Side-chain choices in a minibinder for a DUF2293 protein

The surface this binder covers is mostly helical: an aromatic cluster, a nonpolar stretch rich in methionine, leucine and alanine, and several charged side chains. It belongs to a DUF2293 domain-containing protein from Hyphomicrobiales.

Target sequence: MSKFTYDIAAEHIRRKHPGCPDFVVHYFATEIATRSWQRASLGKAVGITMQNYLRHYMTDYDGLLLSGLGRKEARARVQPLVHAMLAIWKREPTLHTDRLGDDAHGRAGISNDPE

The binder has 64 residues in three helices and starts as: MRQPTAKELLEPMRKILKKKAKSKIAKELYADFLKNEDKVEKALEKVIASGKYGSLKELYEYLQ

Structure prediction before any mutation:
Amino acid sequence: MSKFTYDIAAEHIRRKHPGCPDFVVHYFATEIATRSWQRASLGKAVGITMQNYLRHYMTDYDGLLLSGLGRKEARARVQPLVHAMLAIWKREPTLHTDRLGDDAHGRAGISNDPE
Amino acid sequence: MRQPTAKELLEPMRKILKKKAKSKIAKELYADFLKNEDKVEKALEKVIASGKYGSLKELYEYLQ
Repeated sequence: MSKFTYDIAAEHIRRKHPGCPDFVVHYFATEIATRSWQRASLGKAVGITMQNYLRHYMTDYDGLLLSGLGRKEARARVQPLVHAMLAIWKREPTLHTDRLGDDAHGRAGISNDPE
Repeated sequence: MRQPTAKELLEPMRKILKKKAKSKIAKELYADFLKNEDKVEKALEKVIASGKYGSLKELYEYLQ
């Protein structure tokens, strides 16, 4: 089990998502620090936390589940909206886009998203 | 069948965010979204133009 401090999580979020407002950084770093993580790197913990929040609170993902869509299909349906919001939080793509392979679609089959 | 535009997706996103703005953090995100709607529209345009997600028609129809 891994625990991450607020400060380590906040610094990671500011470095990887420099377009994140401070109140967003505060919220996610707090959430990450209050939880124990099973075999997750800090980067994975941040990614899971952000995408889960965006799906539930900035899309109608819960409504799709209630309508009977499978979880995988519902995630896929709202992912364009999630992607757009994550792109805003990444803001500085010209300096850091060369390093995007690991946060693009390379998370398929990994762990913490059910498959 | 046509893809929705970024403007067509932006409006239901705004409505969802308003509807879900119950907690303090959700209200702050809604306010931030309103201040940055132009940036959200441009991000959606890039996502749509990428072709990465295929057709967004079902998403748009569900959001209506």

Nobody has measured binding here; every structure and outcome is a computed prediction. Each mutant is built on the best design so far and compared with it, and only improvements are carried forward.

1. Which way does binding move with I16V+E28M+K52R+L59I? Downward, the prediction says. Binder Val16 still meets target Thr59 and Asp60, and binder Met28 stays against target Phe23. Binder Arg52 loses a glancing touch on target His83, while binder Ile59 adds target Pro80. These largely preserved contacts do not explain the decline, and no substitution can be singled out.

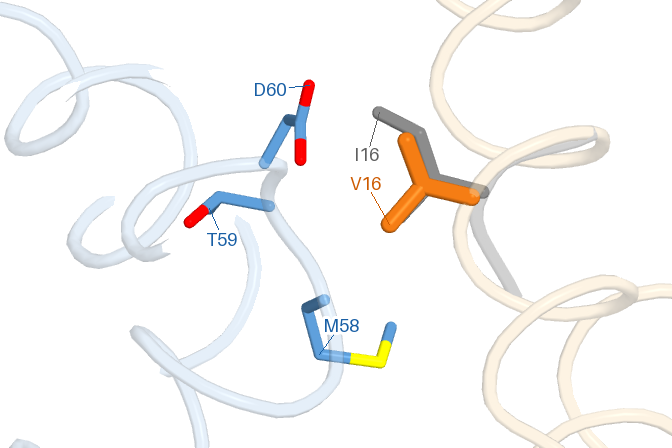
I16V beside target Met58, Thr59 and Asp60, with the old side chain gray, the new one orange and target residues blue. These views use one predicted model apiece and draw its polar contacts as dashes; the text goes by what most predictions agree on, which may be fewer bonds.

2. Would you keep or cut A43G? Cut it; predicted binding is far worse. The methyl group of Ala43, in the binder's second helix, rests on target Ala84 and Ile88, whereas glycine holds no steady contact. The salt bridge from binder Glu58 to target Arg77 also goes. Glycine probably costs both a snug fit and helix stability.

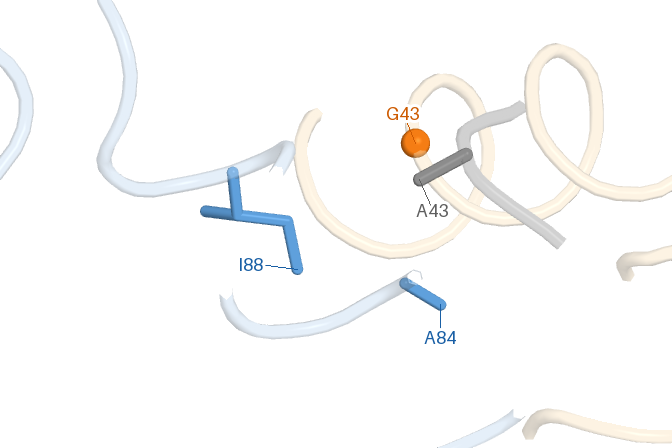
A43G beside target Ala84 and Ile88.

3. What does L59K do to binding? It reduces predicted binding. Leu59, in the binder's third helix, lies against target Arg77 and Leu81; lysine meets target Pro80 instead. The binder shifts, and its Glu58 loses the salt bridge. A positive charge plausibly suits neither the nonpolar leucine nor the arginine on the target.

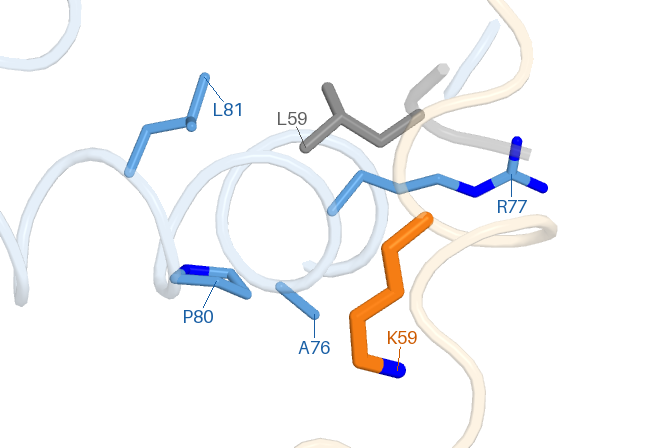
L59K with target Ala76, Arg77, Pro80 and Leu81.

4. Does binding rise or fall with L17R+I25L+E28D+E58K? It is predicted to fall steeply. Beforehand, binder Leu17 touches target Met58, binder Ile25 and Glu28 share target Phe23, and binder Glu58 pairs with target Arg77. The mutant cannot be placed reliably, so its contacts are unknown. Burying arginine or reversing a paired charge could hurt, but neither is tested alone.

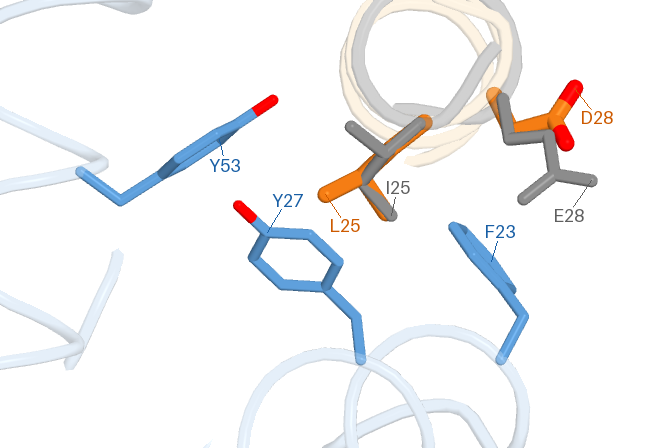
I25L+E28D near target Phe23, Tyr27 and Tyr53.

5. Should L29F stay or go? It stays, since modelled binding improves. Leu29, in the binder's second helix, reaches target Phe23 and Tyr53. Phenylalanine retains both and adds target Val24, Tyr27, Phe28 and Trp89, so its broad ring appears to fill the aromatic cluster more fully. This becomes the best design so far.

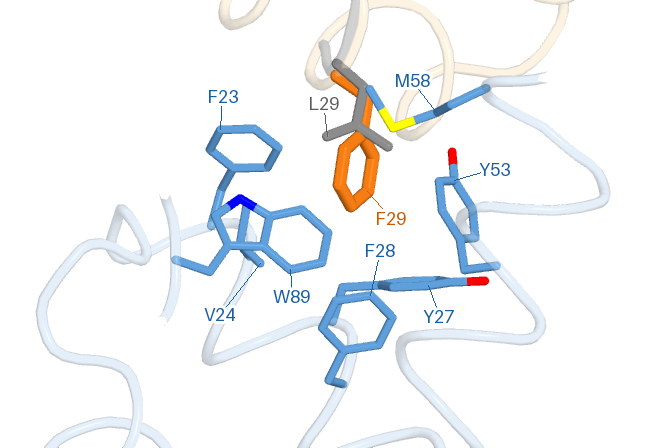
L29F among target Phe23, Val24, Tyr27, Phe28, Tyr53, Met58 and Trp89.

6. How would you sum up M13A? Weaker binding is expected. Met13 extends from the binder's first helix to target Leu81 and Met85, but alanine only grazes that leucine. Contacts along the binder's second helix rearrange too. This nonpolar patch seems to need a longer side chain to reach it.

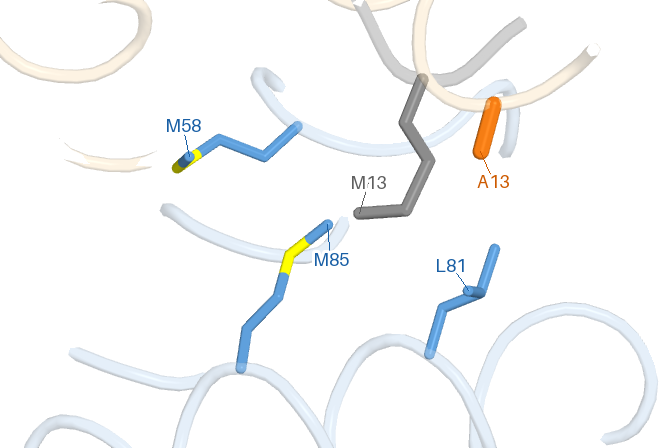
M13A facing target Met58, Leu81 and Met85.

7. In which direction does D32N take binding? Sharply downward, by prediction. Aspartate and asparagine at this position in the binder's second helix both lie against target Phe23, so the contacts do not explain the loss. Because the side chains are similar in size, the negative charge may be what matters.

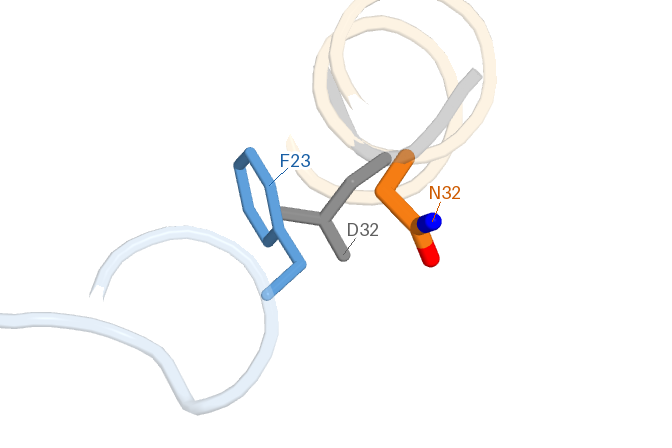
D32N beside target Phe23, with the old binder laid onto the new pose.

8. What is your call on K20M? Indifferent; computed binding is about level, and lysine remains. Lys20, in the binder's first helix, hydrogen-bonds to the backbone of target His56, leans on target Tyr57 and forms a salt bridge with target Asp62. Methionine gives up the polar links but touches target Tyr57 and Thr59, and binder Phe29 gains target Met58. New packing may offset the losses.

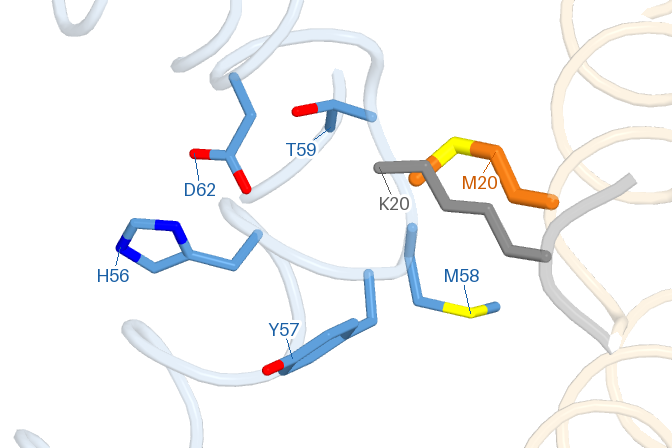
K20M with target His56, Tyr57, Met58, Thr59 and Asp62.

9. What follows for binding from L17M? Predicted binding is enhanced. Both side chains reach target Met58 from the binder's first helix, but flexible, unbranched methionine may let the surfaces settle together better. Binder Phe33, Asn36 and Leu44 gain contacts while binder Ile16, Val40 and Ala43 lose some, so the cause is uncertain. L17M joins L29F in the best design so far.

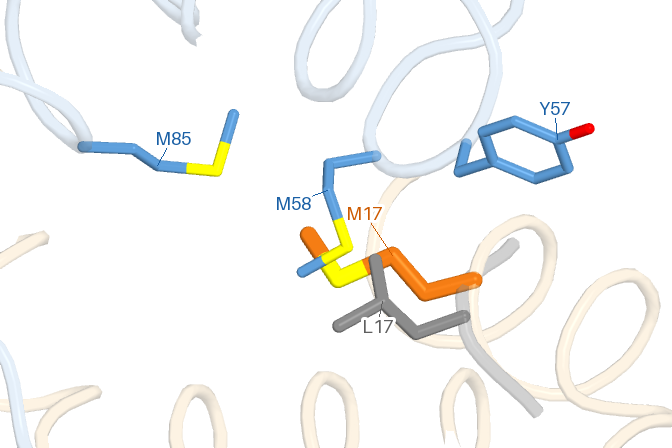
L17M near target Tyr57, Met58 and Met85.

10. Where does binding go with M17Q+K39Y+E58K+L59Q? Far down, according to the prediction, and the binder shifts. Binder Gln17 still meets target Met58, and binder Tyr39 engages target Ala87, Ile88 and Arg91, where lysine only skims the surface. However, binder Lys58 loses target Arg77, and binder Gln59 loses target Leu81. These losses in the third helix may outweigh the tyrosine's gains.

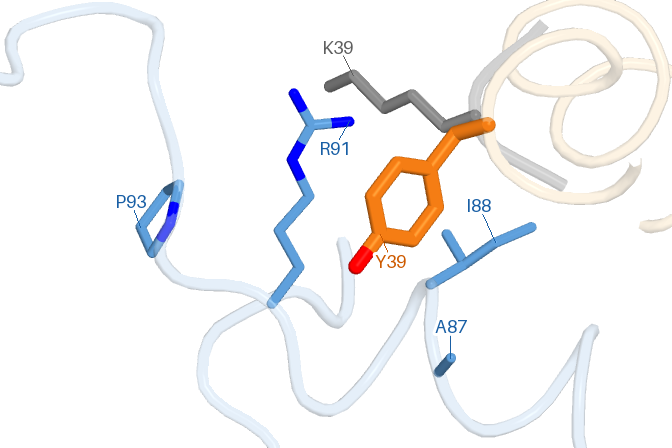
K39Y with target Ala87, Ile88, Arg91 and Pro93.

11. Do we keep or drop E28L? Drop it; modelled binding worsens greatly. Leucine, like glutamate, touches target Phe23 from the binder's second helix, while contacts elsewhere are both gained and lost. A nonpolar group beside an aromatic ring looks reasonable, and the contacts offer no clear reason for the result.

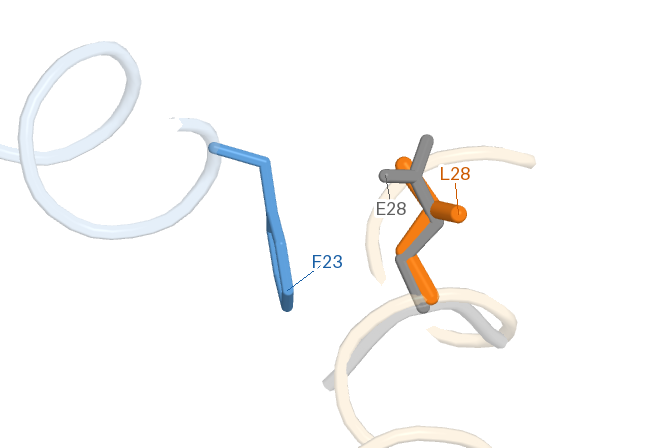
E28L beside target Phe23.

12. What is the consequence of A26P+N36H+Y53F+L63V? Greatly reduced binding is predicted. In the binder's loop, Phe53 retains target Gln79 and Pro80 but lacks the hydroxyl that bonds to target His83. Binder Pro26 meets target Tyr57, yet may distort its own helix. Binder His36 preserves the contact with target Ile88, and binder Val63 loses a faint one with target Asp60. The proline and missing hydroxyl are suspects, though neither is isolated.

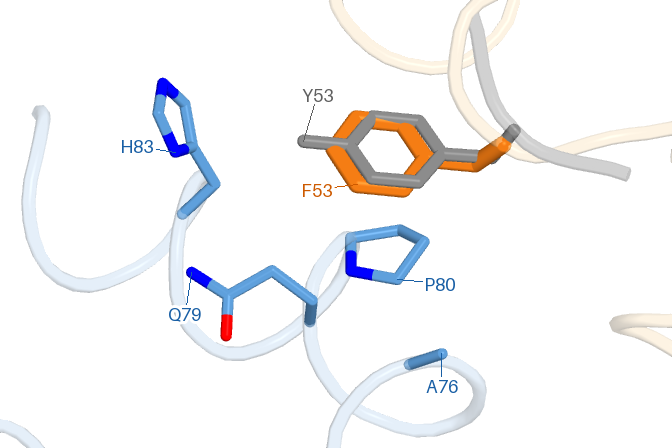
Y53F with target Ala76, Gln79, Pro80 and His83.

13. Up, down or level for K35G? Computed binding goes down a long way. Neither lysine nor glycine at binder position 35 holds a steady contact with the target. Glycine may loosen the second helix, which would fit its neighbours Phe33 and Asn36 losing target Met58 and Ile88, respectively.

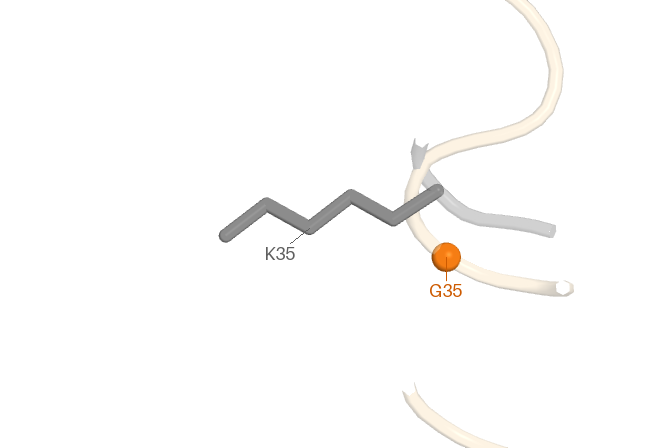
K35G, with no target residue close enough to be drawn.

14. Would you take or leave Q3E+P12A+E28L+E61K? Take it; predicted binding improves, and all four substitutions enter the best design so far. Binder positions 3, 12 and 61 have no steady target contact before or after, and position 28 stays on target Phe23. Binder Leu9 gains target Leu81, and binder Ile16 gains target Met58 and Thr59. Removing proline may steady the first helix, but the credit cannot be assigned. Since E28L alone is harmful in the prediction, its companions seem to compensate.

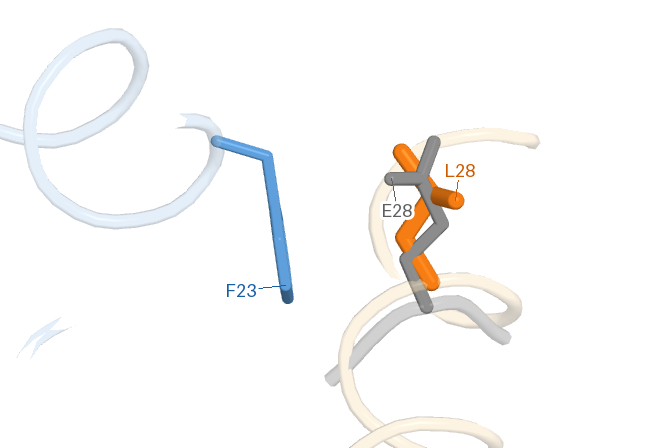
E28L next to target Phe23.

15. How does binding respond to F29Y? It is expected to be much weaker. Binder Tyr29 remains in the aromatic cluster but loses target Phe28 and Met58, and the binder's first helix sheds contacts too. The only addition is a hydroxyl, which probably crowds the pocket or is costly to bury.

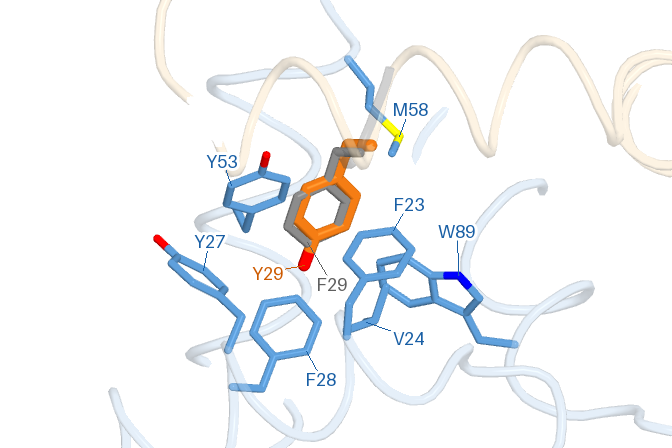
F29Y among target Phe23, Val24, Tyr27, Phe28, Tyr53, Met58 and Trp89.

16. Which way does I16V+I25R+L28M+Y53F push binding? Downward, as modelled. The shorter binder Val16 loses target Met58 and Asp60, and binder Arg25 keeps target Tyr27 but leaves target Phe23, which binder Met28 still touches. Binder Phe53 lies against target His83 without the hydrogen bond. Several losses may add up, though their shares are unknown.

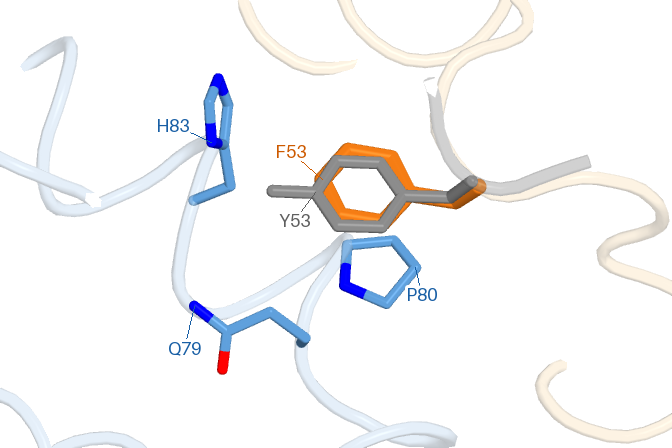
Y53F beside target Gln79, Pro80 and His83.

17. Keep, cut or indifferent for L28Q? Indifferent; predicted binding is essentially flat, so leucine stays. Glutamine touches target Phe23 just as leucine does. In this design, at least, binder position 28 does not appear to need a nonpolar side chain.

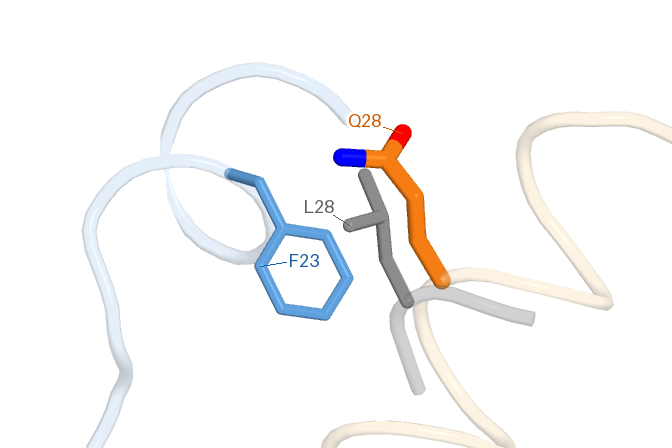
L28Q beside target Phe23.

18. What does I16F+K20P+F29M+K46H mean for binding? A reduction is predicted. Binder Phe16 adds target Tyr57, but binder Pro20 gives up all of lysine's contacts and may disturb the first helix. Binder Met29 holds most of the aromatic cluster while losing target Tyr27, and binder position 46 remains out of steady contact. Either the proline or the lost ring could contribute.

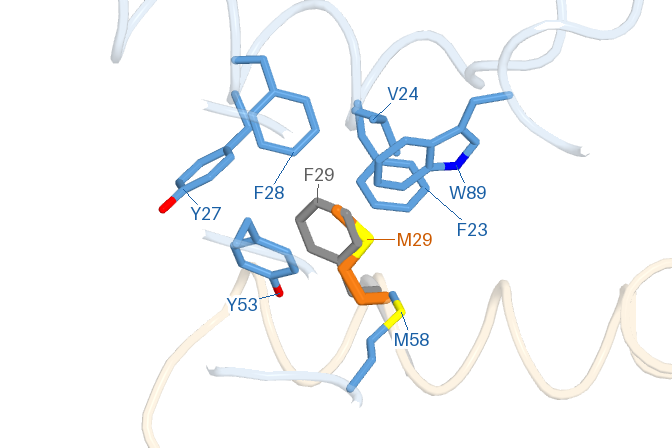
F29M among target Phe23, Val24, Tyr27, Phe28, Tyr53, Met58 and Trp89.

The best design overall is mutant 14, which carries Q3E+P12A+L17M+E28L+L29F+E61K. It is predicted to bind far better than the starting design, and its interface is modelled with confidence.

Final sequence: MREPTAKELLEAMRKIMKKKAKSKIAKLFYADFLKNEDKVEKALEKVIASGKYGSLKELYKYLQ

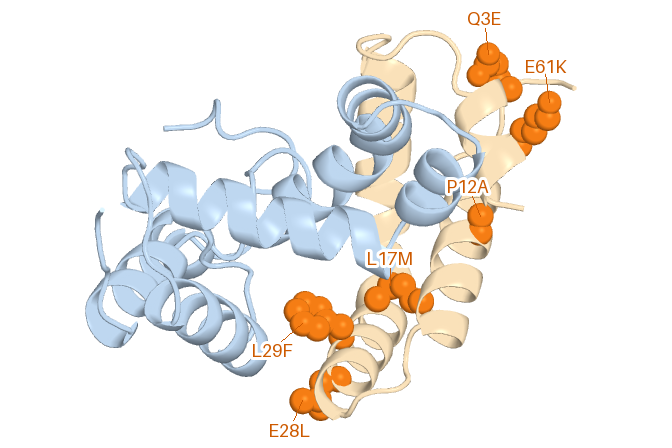
The whole final complex, with the target pale blue, the binder pale orange and side chains that differ from the start as orange spheres.

What, then, does this target want? The predictions favor phenylalanine at binder position 29, within the cluster of target Phe23, Tyr27, Phe28, Tyr53 and Trp89; leucine does less well there and tyrosine much less well. Along the nonpolar stretch they favor binder Met17 against target Met58, binder Met13 against target Leu81 and Met85, binder Ala43 against target Ala84 and Ile88, and binder Leu59 against target Arg77 and Leu81.

Among the binder's polar residues, the predictions strongly prefer Asp32 to asparagine. Support for binder Tyr53 at target His83 and binder Glu58 near target Arg77 comes only from combined substitutions. Binder position 20 tolerates methionine, and position 28 accepts leucine or glutamine in the final design. The predictions argue against shortening binder Met13, putting lysine at position 59, or placing glycine in the second helix, even away from the target. New prolines within helices are probably best avoided too.